A tyrosine on a loop of the target, the molybdopterin synthase sulfur carrier subunit from core chlorophytes, sat where CDR1 and CDR2 of the starting nanobody met. All structures and binding effects described here were computed, not measured.

Target sequence: MVDVTVLFFARSRELSGTSEARISLQPGSTTKTLMQQLLSQYPQLEELQGNFVFSLNQEYLGVDEEQQLKSGDEVAVIPPISGG

Starting nanobody: QVQLVESGGGLVQPGGSLRLSCAASGSISRLDAMGWYRQAPGEQRESVASMDFFGNTKYADSVKGRFTISRDNAKNTVALQMNSLKPEDTAVYYCHALRYGRDPDYHYWGQGTQVTVSS

Co-folded model of the target and the binder:
Amino acid sequence: MVDVTVLFFARSRELSGTSEARISLQPGSTTKTLMQQLLSQYPQLEELQGNFVFSLNQEYLGVDEEQQLKSGDEVAVIPPISGG
Amino acid sequence: QVQLVESGGGLVQPGGSLRLSCAASGSISRLDAMGWYRQAPGEQRESVASMDFFGNTKYADSVKGRFTISRDNAKNTVALQMNSLKPEDTAVYYCHALRYGRDPDYHYWGQGTQVTVSS
């Protein structure tokens, strides 16, 4: 299993109801796999779908960029400032 | 640590233009937004314009259509083009940067630059 920490900021914190979650994934899982898992576990995040990005270990991922995850990775959910 | 350095303030006649610039220096890995606040004497500091890493902008109603914010993410710079200036735009303008944190967020401020629009 791959264990990652997910941080929720701003609107994503409000929608998820938490500042942080620990997520376990199958070996070989990517940031795309994590996105699907988060939307399943925190369906309110769908409000932001297509409008938030990940920061992996404090570095922004580009639009549609996919990276393989490893245990101990930290992923932040970064929504846009305009929210609306 | 992040330091913000502003430039471009000054004295201008009503209807004139100024361009403010700000560069972030120091060791920075992520700035989630950069922008400008202003404060006139006796007033509270207010947001003027901001831009996130992705180019989304937010403007105070009082400056929409007159001010344009731009950002160069590679250089960690932000600029504010101020057109059609009015006396009520007179204020100290502060560069601002935001990085989301685990409560609280990190806020970085410049020293401020004076903009004076003479009547």

Numbering runs sequentially along each chain, not by an antibody scheme. The tyrosine was target Y60. Binder R30, F53 and F54 packed against it, while D32 and the backbone of L31 hydrogen-bonded to it. F54 also touched target V53, and binder D52 hydrogen-bonded to the backbone of target I81. In CDR3, Y100 lay against target F9, A10 and I78, and R102 rested on target L7 and formed a salt bridge with E74.

## Variant 1: D32I

D32I in CDR1 ranked worse than the starting design. The aspartate had hydrogen-bonded to target Y60, which an isoleucine side chain cannot do. The variant had no reliable bound pose, so the loss of that bond was only a plausible cause.

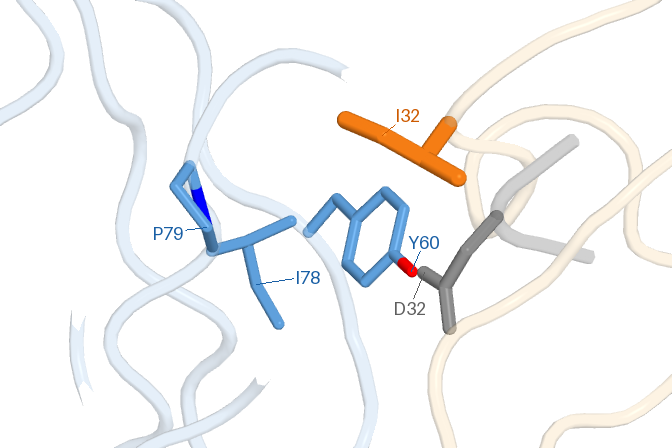
D32I beside target Y60, I78 and P79, with the old side chain in gray, the new one in orange and target residues in blue. Throughout, dashed lines are the polar contacts of just the one model drawn; the description keeps to bonds found in a majority of the models.

## Variant 2: R30K

R30K, also in CDR1, was predicted to be deleterious. The arginine had packed against target Y60, and the lysine variant could not be placed with confidence. Since the positive charge was retained, arginine's reach or its flat guanidinium group may have mattered.

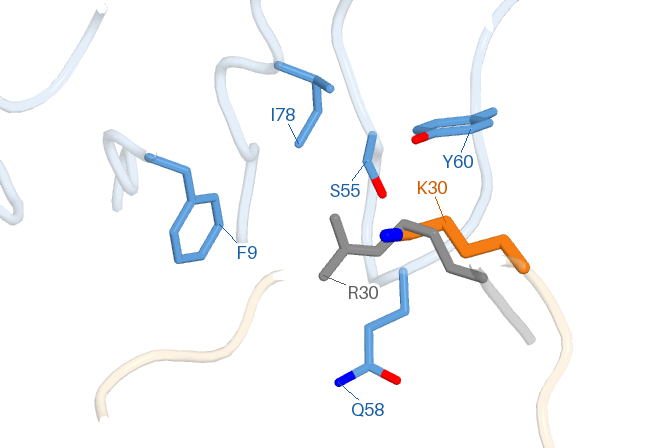
R30K with target Q58, Y60 and I78.

## Variant 3: I28T

The CDR1 swap I28T improved predicted binding and became the running best. Neither side chain touched the target consistently, but the neighbours gained contacts: binder S29 hydrogen-bonded to the backbone of target Q58, and binder R30 packed against Q58 and I78. The smaller, more polar threonine may have acted indirectly, by letting the loop settle differently.

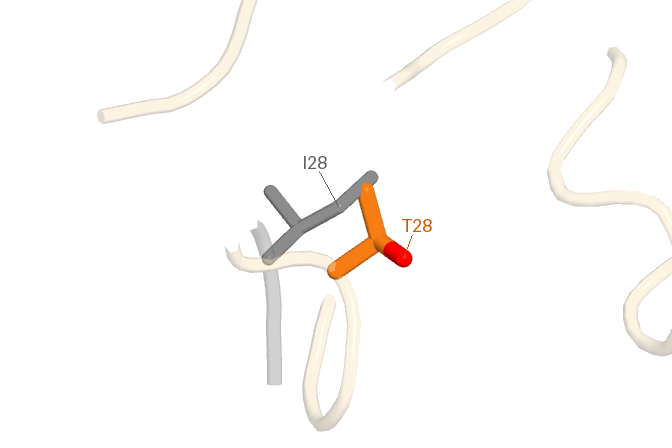
I28T, with no target residue near enough to be drawn.

## Variant 4: Y100I

Y100I in CDR3 ranked far worse than the running best. The tyrosine had covered a nonpolar patch formed by target F9, A10 and I78, and no dependable complex emerged with isoleucine. Hydrophobicity alone seemed insufficient, perhaps because a short, β-branched side chain could not reach across the patch.

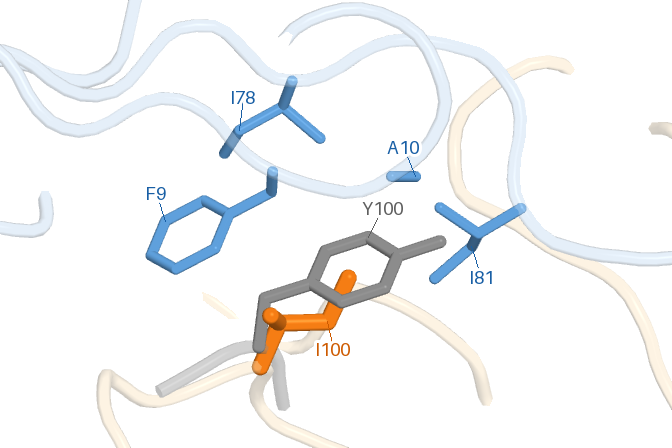
Y100I among target F9, A10, I78 and I81.

## Variant 5: D32R

D32R was expected to reduce affinity greatly. In the running best, the aspartate hydrogen-bonded to target Y60 and lay against I78. Arginine reversed the charge and added length, either of which might have disturbed this spot, although the pose was too uncertain to tell.

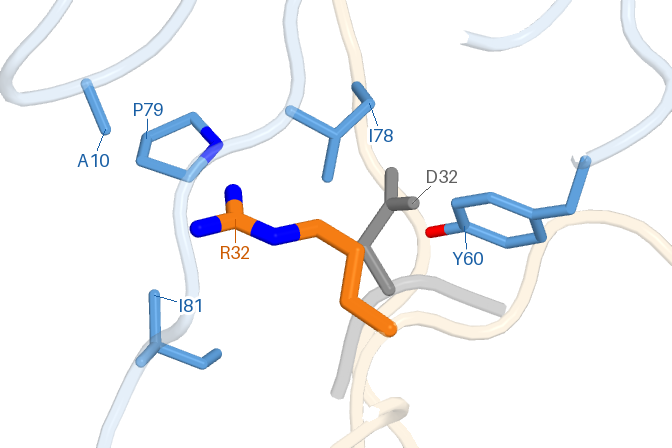
D32R near target Y60, I78, P79 and I81.

## Variant 6: F53L

F53L in CDR2 was predicted to be neutral and was not carried forward. Leucine packed against target Y60 as phenylalanine had, suggesting that this contact did not need an aromatic ring. Binder R30 gained a hydrogen bond to target Q58 and binder F54 reached target P79, without a net benefit.

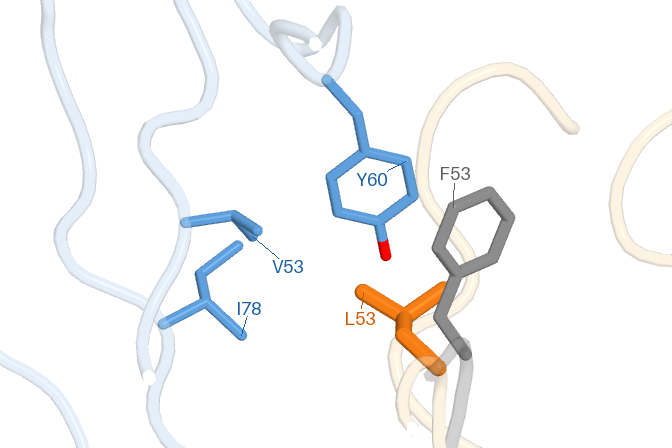
F53L with target V53, Y60 and I78.

## Variant 7: L31S

With L31S in CDR1, predicted binding was sharply reduced. The leucine had hydrogen-bonded to target Y60 through its backbone, which serine could also do in principle, yet no trustworthy pose was found. That contact did not explain the loss. The leucine side chain may have helped hold the loop in shape.

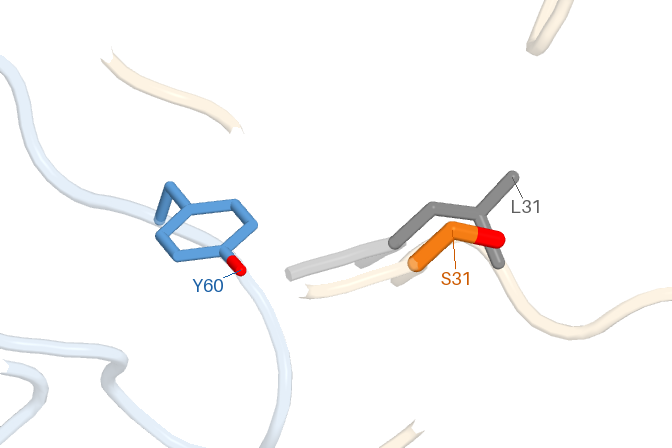
L31S next to target Y60.

## Variant 8: D32Y

D32Y ranked worse than the running best. The tyrosine gave up the aspartate's hydrogen bond to target Y60, packed against F9, I78, P79 and I81, and hydrogen-bonded to the backbone of P79, P80 and I81. Binder F54 gained contact with target I78, and binder Y100 with target S55 and A76.

However, binder S29 lost its bond to target Q58, and binder R30 came away from target Y60 and I78. The new contacts apparently did not repay the loosening of CDR1 around Y60.

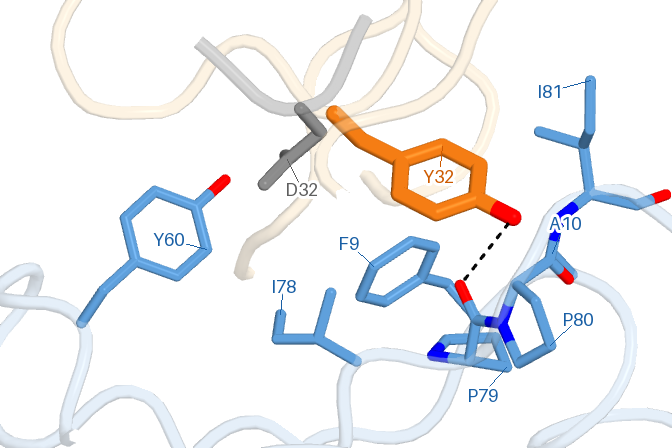
D32Y with target F9, Y60 and the stretch from I78 to I81.

## Variant 9: F53I

F53I was predicted to be beneficial and joined I28T in the running best. Isoleucine kept the packing against target Y60, while binder R30 gained a hydrogen bond to target Q58 and binder F54 met target P79. Leucine had brought the same gains without ranking better, so the contacts left the difference unexplained. The β-branched shape may simply have fitted more closely.

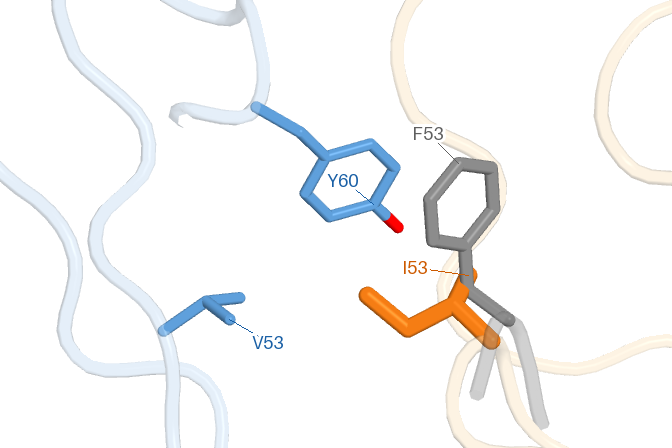
F53I beside target V53 and Y60.

## Variant 10: D52W

D52W in CDR2 was expected to reduce affinity. The aspartate had touched target I81 and hydrogen-bonded to its backbone. Tryptophan spread over target F52, V53, P79, P80 and I81, bonding to the backbone of P79 instead.

Binder F54 shifted from target N51 and F52 toward Y60, binder N56 and Y100 gained contacts with target P80 and P79 respectively, and binder S29 lost its bond to target Q58. The large ring seemed to fit only at the expense of more useful interactions.

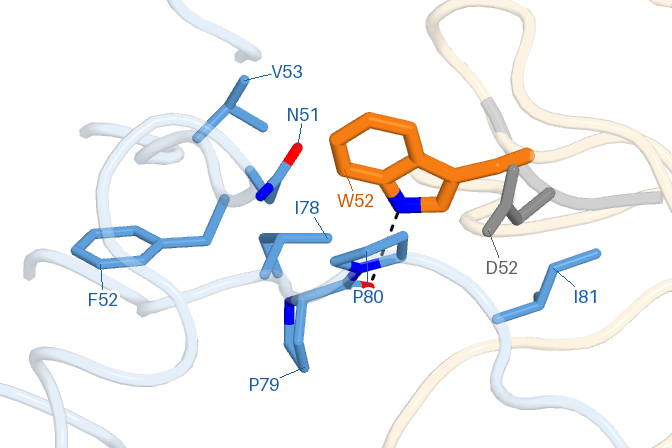
D52W among target F52, V53, P79, P80 and I81.

## Variant 11: I53R

I53R was predicted to be strongly deleterious. Isoleucine had rested against target Y60, whereas the arginine variant had no well-defined binding mode. Phenylalanine, leucine and isoleucine had all been accommodated here, so a long, charged side chain probably did not suit this nonpolar contact.

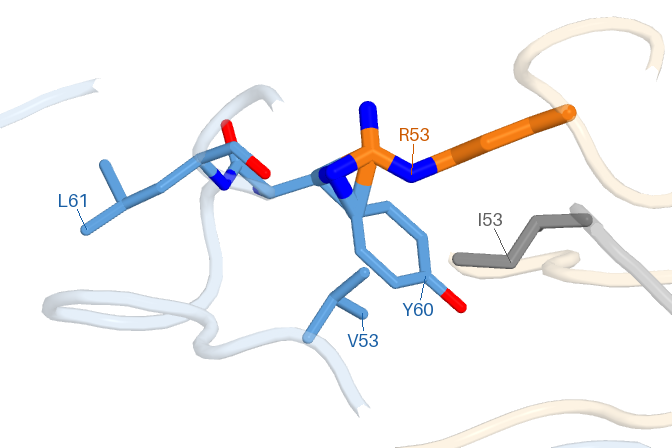
I53R with target V53, Y60 and L61.

## Variant 12: D52Y

D52Y ranked far worse than the running best. The swap removed the carboxylate from a residue that had hydrogen-bonded to the backbone of target I81, and the new contacts could not be established. Together with D52W, it suggested that a small polar residue suited this stretch of the target better than an aromatic one.

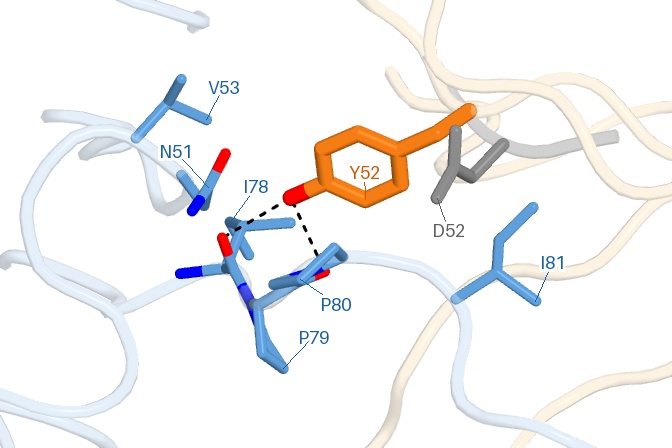
D52Y near target N51, V53, P79, P80 and I81.

## Variant 13: Y100R

Predicted binding was greatly reduced by Y100R. The tyrosine's packing against target F9, A10 and I78 gave way to an uncertain pose. Arginine had ample length, but its charge was probably costly against such a nonpolar surface.

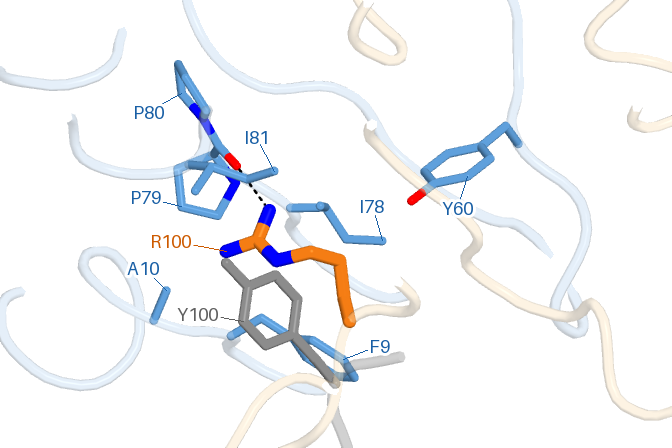
Y100R with target F9, A10, I78 and I81.

## Variant 14: D32F

D32F was expected to reduce affinity by a wide margin. The aspartate had hydrogen-bonded to target Y60 through both side chain and backbone, and had touched I78. Phenylalanine yielded no reliable arrangement. It lacked both the carboxylate and tyrosine's hydroxyl, so it may have added bulk with no polar bond in return.

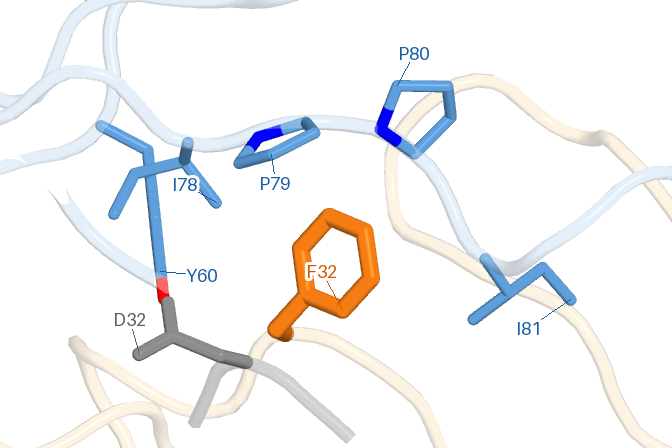
D32F beside target Y60 and the stretch from I78 to I81.

## Variant 15: Y100M

Y100M was expected to enhance affinity and was added to the running best. Methionine kept contact with target F9 and I78 and exchanged A10 for I81. The gain came even though binder F54 left target N51 and binder K58 left target I81. A flexible, unbranched, uncharged chain plausibly followed this patch better than rigid tyrosine, short isoleucine or charged arginine.

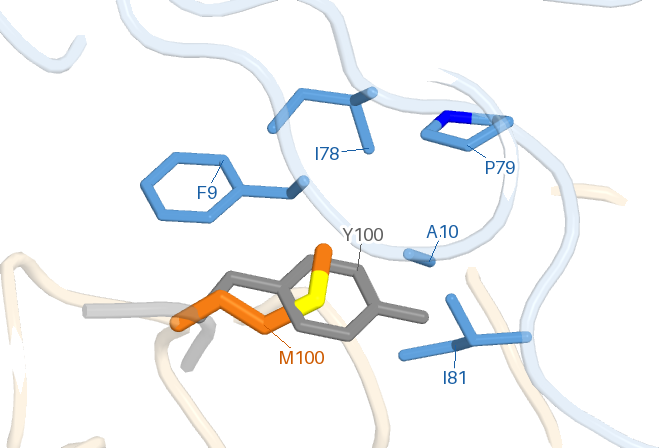
Y100M among target F9, A10, I78 and I81.

## Variant 16: I53R

I53R, now made alongside M100, ranked far worse than the running best. As before, it replaced an isoleucine packed against target Y60 and left no credible pose. The change in CDR3 had evidently not made this CDR2 position more tolerant of arginine.

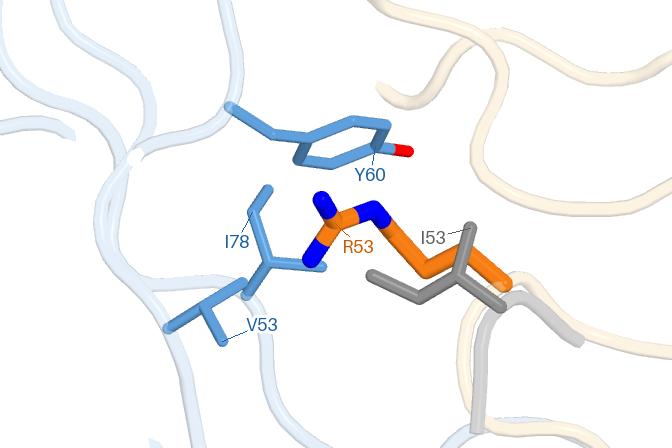
I53R laid onto the earlier design's pose, with target V53, Y60 and I78.

## Variant 17: R30I

R30I was predicted to be highly deleterious. The arginine had packed against target Q58 and Y60 and hydrogen-bonded to Q58. The variant's contacts remained unresolved, but isoleucine offered neither the reach nor a side-chain hydrogen-bond donor. As lysine had also ranked worse, the guanidinium group itself appeared useful.

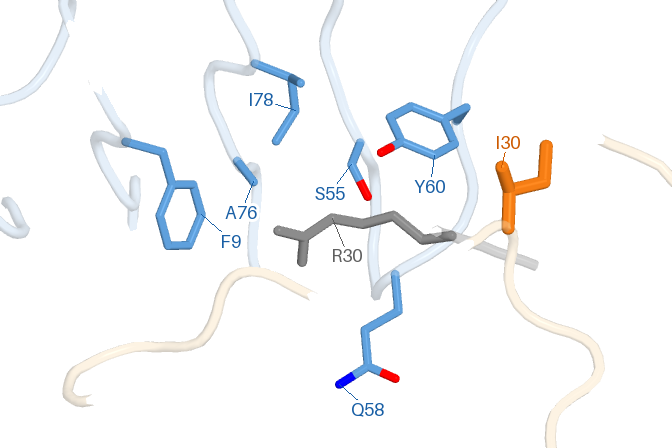
R30I with target S55, Q58, Y60 and I78.

## The final design

The overall best carried I28T/F53I/Y100M. It ranked far better than the starting nanobody, and its interface was predicted with confidence.

Final sequence: QVQLVESGGGLVQPGGSLRLSCAASGSTSRLDAMGWYRQAPGEQRESVASMDIFGNTKYADSVKGRFTISRDNAKNTVALQMNSLKPEDTAVYYCHALRMGRDPDYHYWGQGTQVTVSS

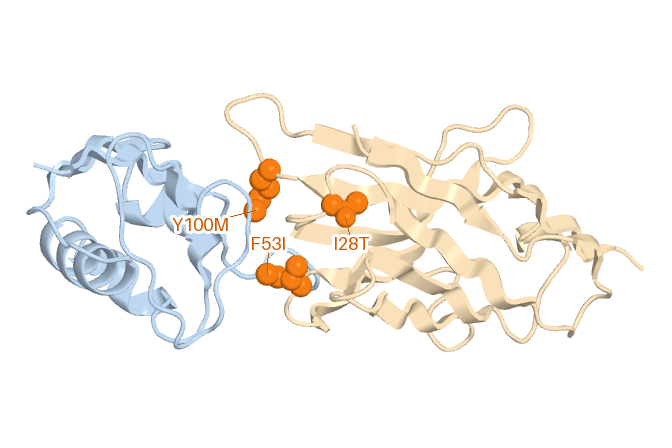
The whole final complex, with the target in pale blue, the binder in pale orange and the side chains of I28T/F53I/Y100M as orange spheres.

## What the predictions favored

Around target Q58 to Y60, the predictions favored a hydrogen-bonded CDR1 built from S29, R30, L31 and D32. Every swap tried at binder positions 30 to 32 ranked worse, while threonine at 28 seemed to help indirectly. Binder position 53 suited a nonpolar side chain against target Y60, with isoleucine the best of those tried.

On target F9, I78 and I81, they favored a long, uncharged side chain at binder position 100, with methionine ahead of tyrosine. Aspartate was preferred at binder position 52, where it bonded to the backbone of target I81 and S82 in the final design. Binder F54 covered target F52, V53, P79 and P80, and binder R102 formed salt bridges with target E20 and E74, though neither position was varied.

In the binder, the predictions argued against arginine at 32, 53 or 100, aromatic rings at 32 or 52, serine at 31 and isoleucine at 100. They also disfavored larger side chains that won new contacts while pulling CDR1 away from target Q58 and Y60.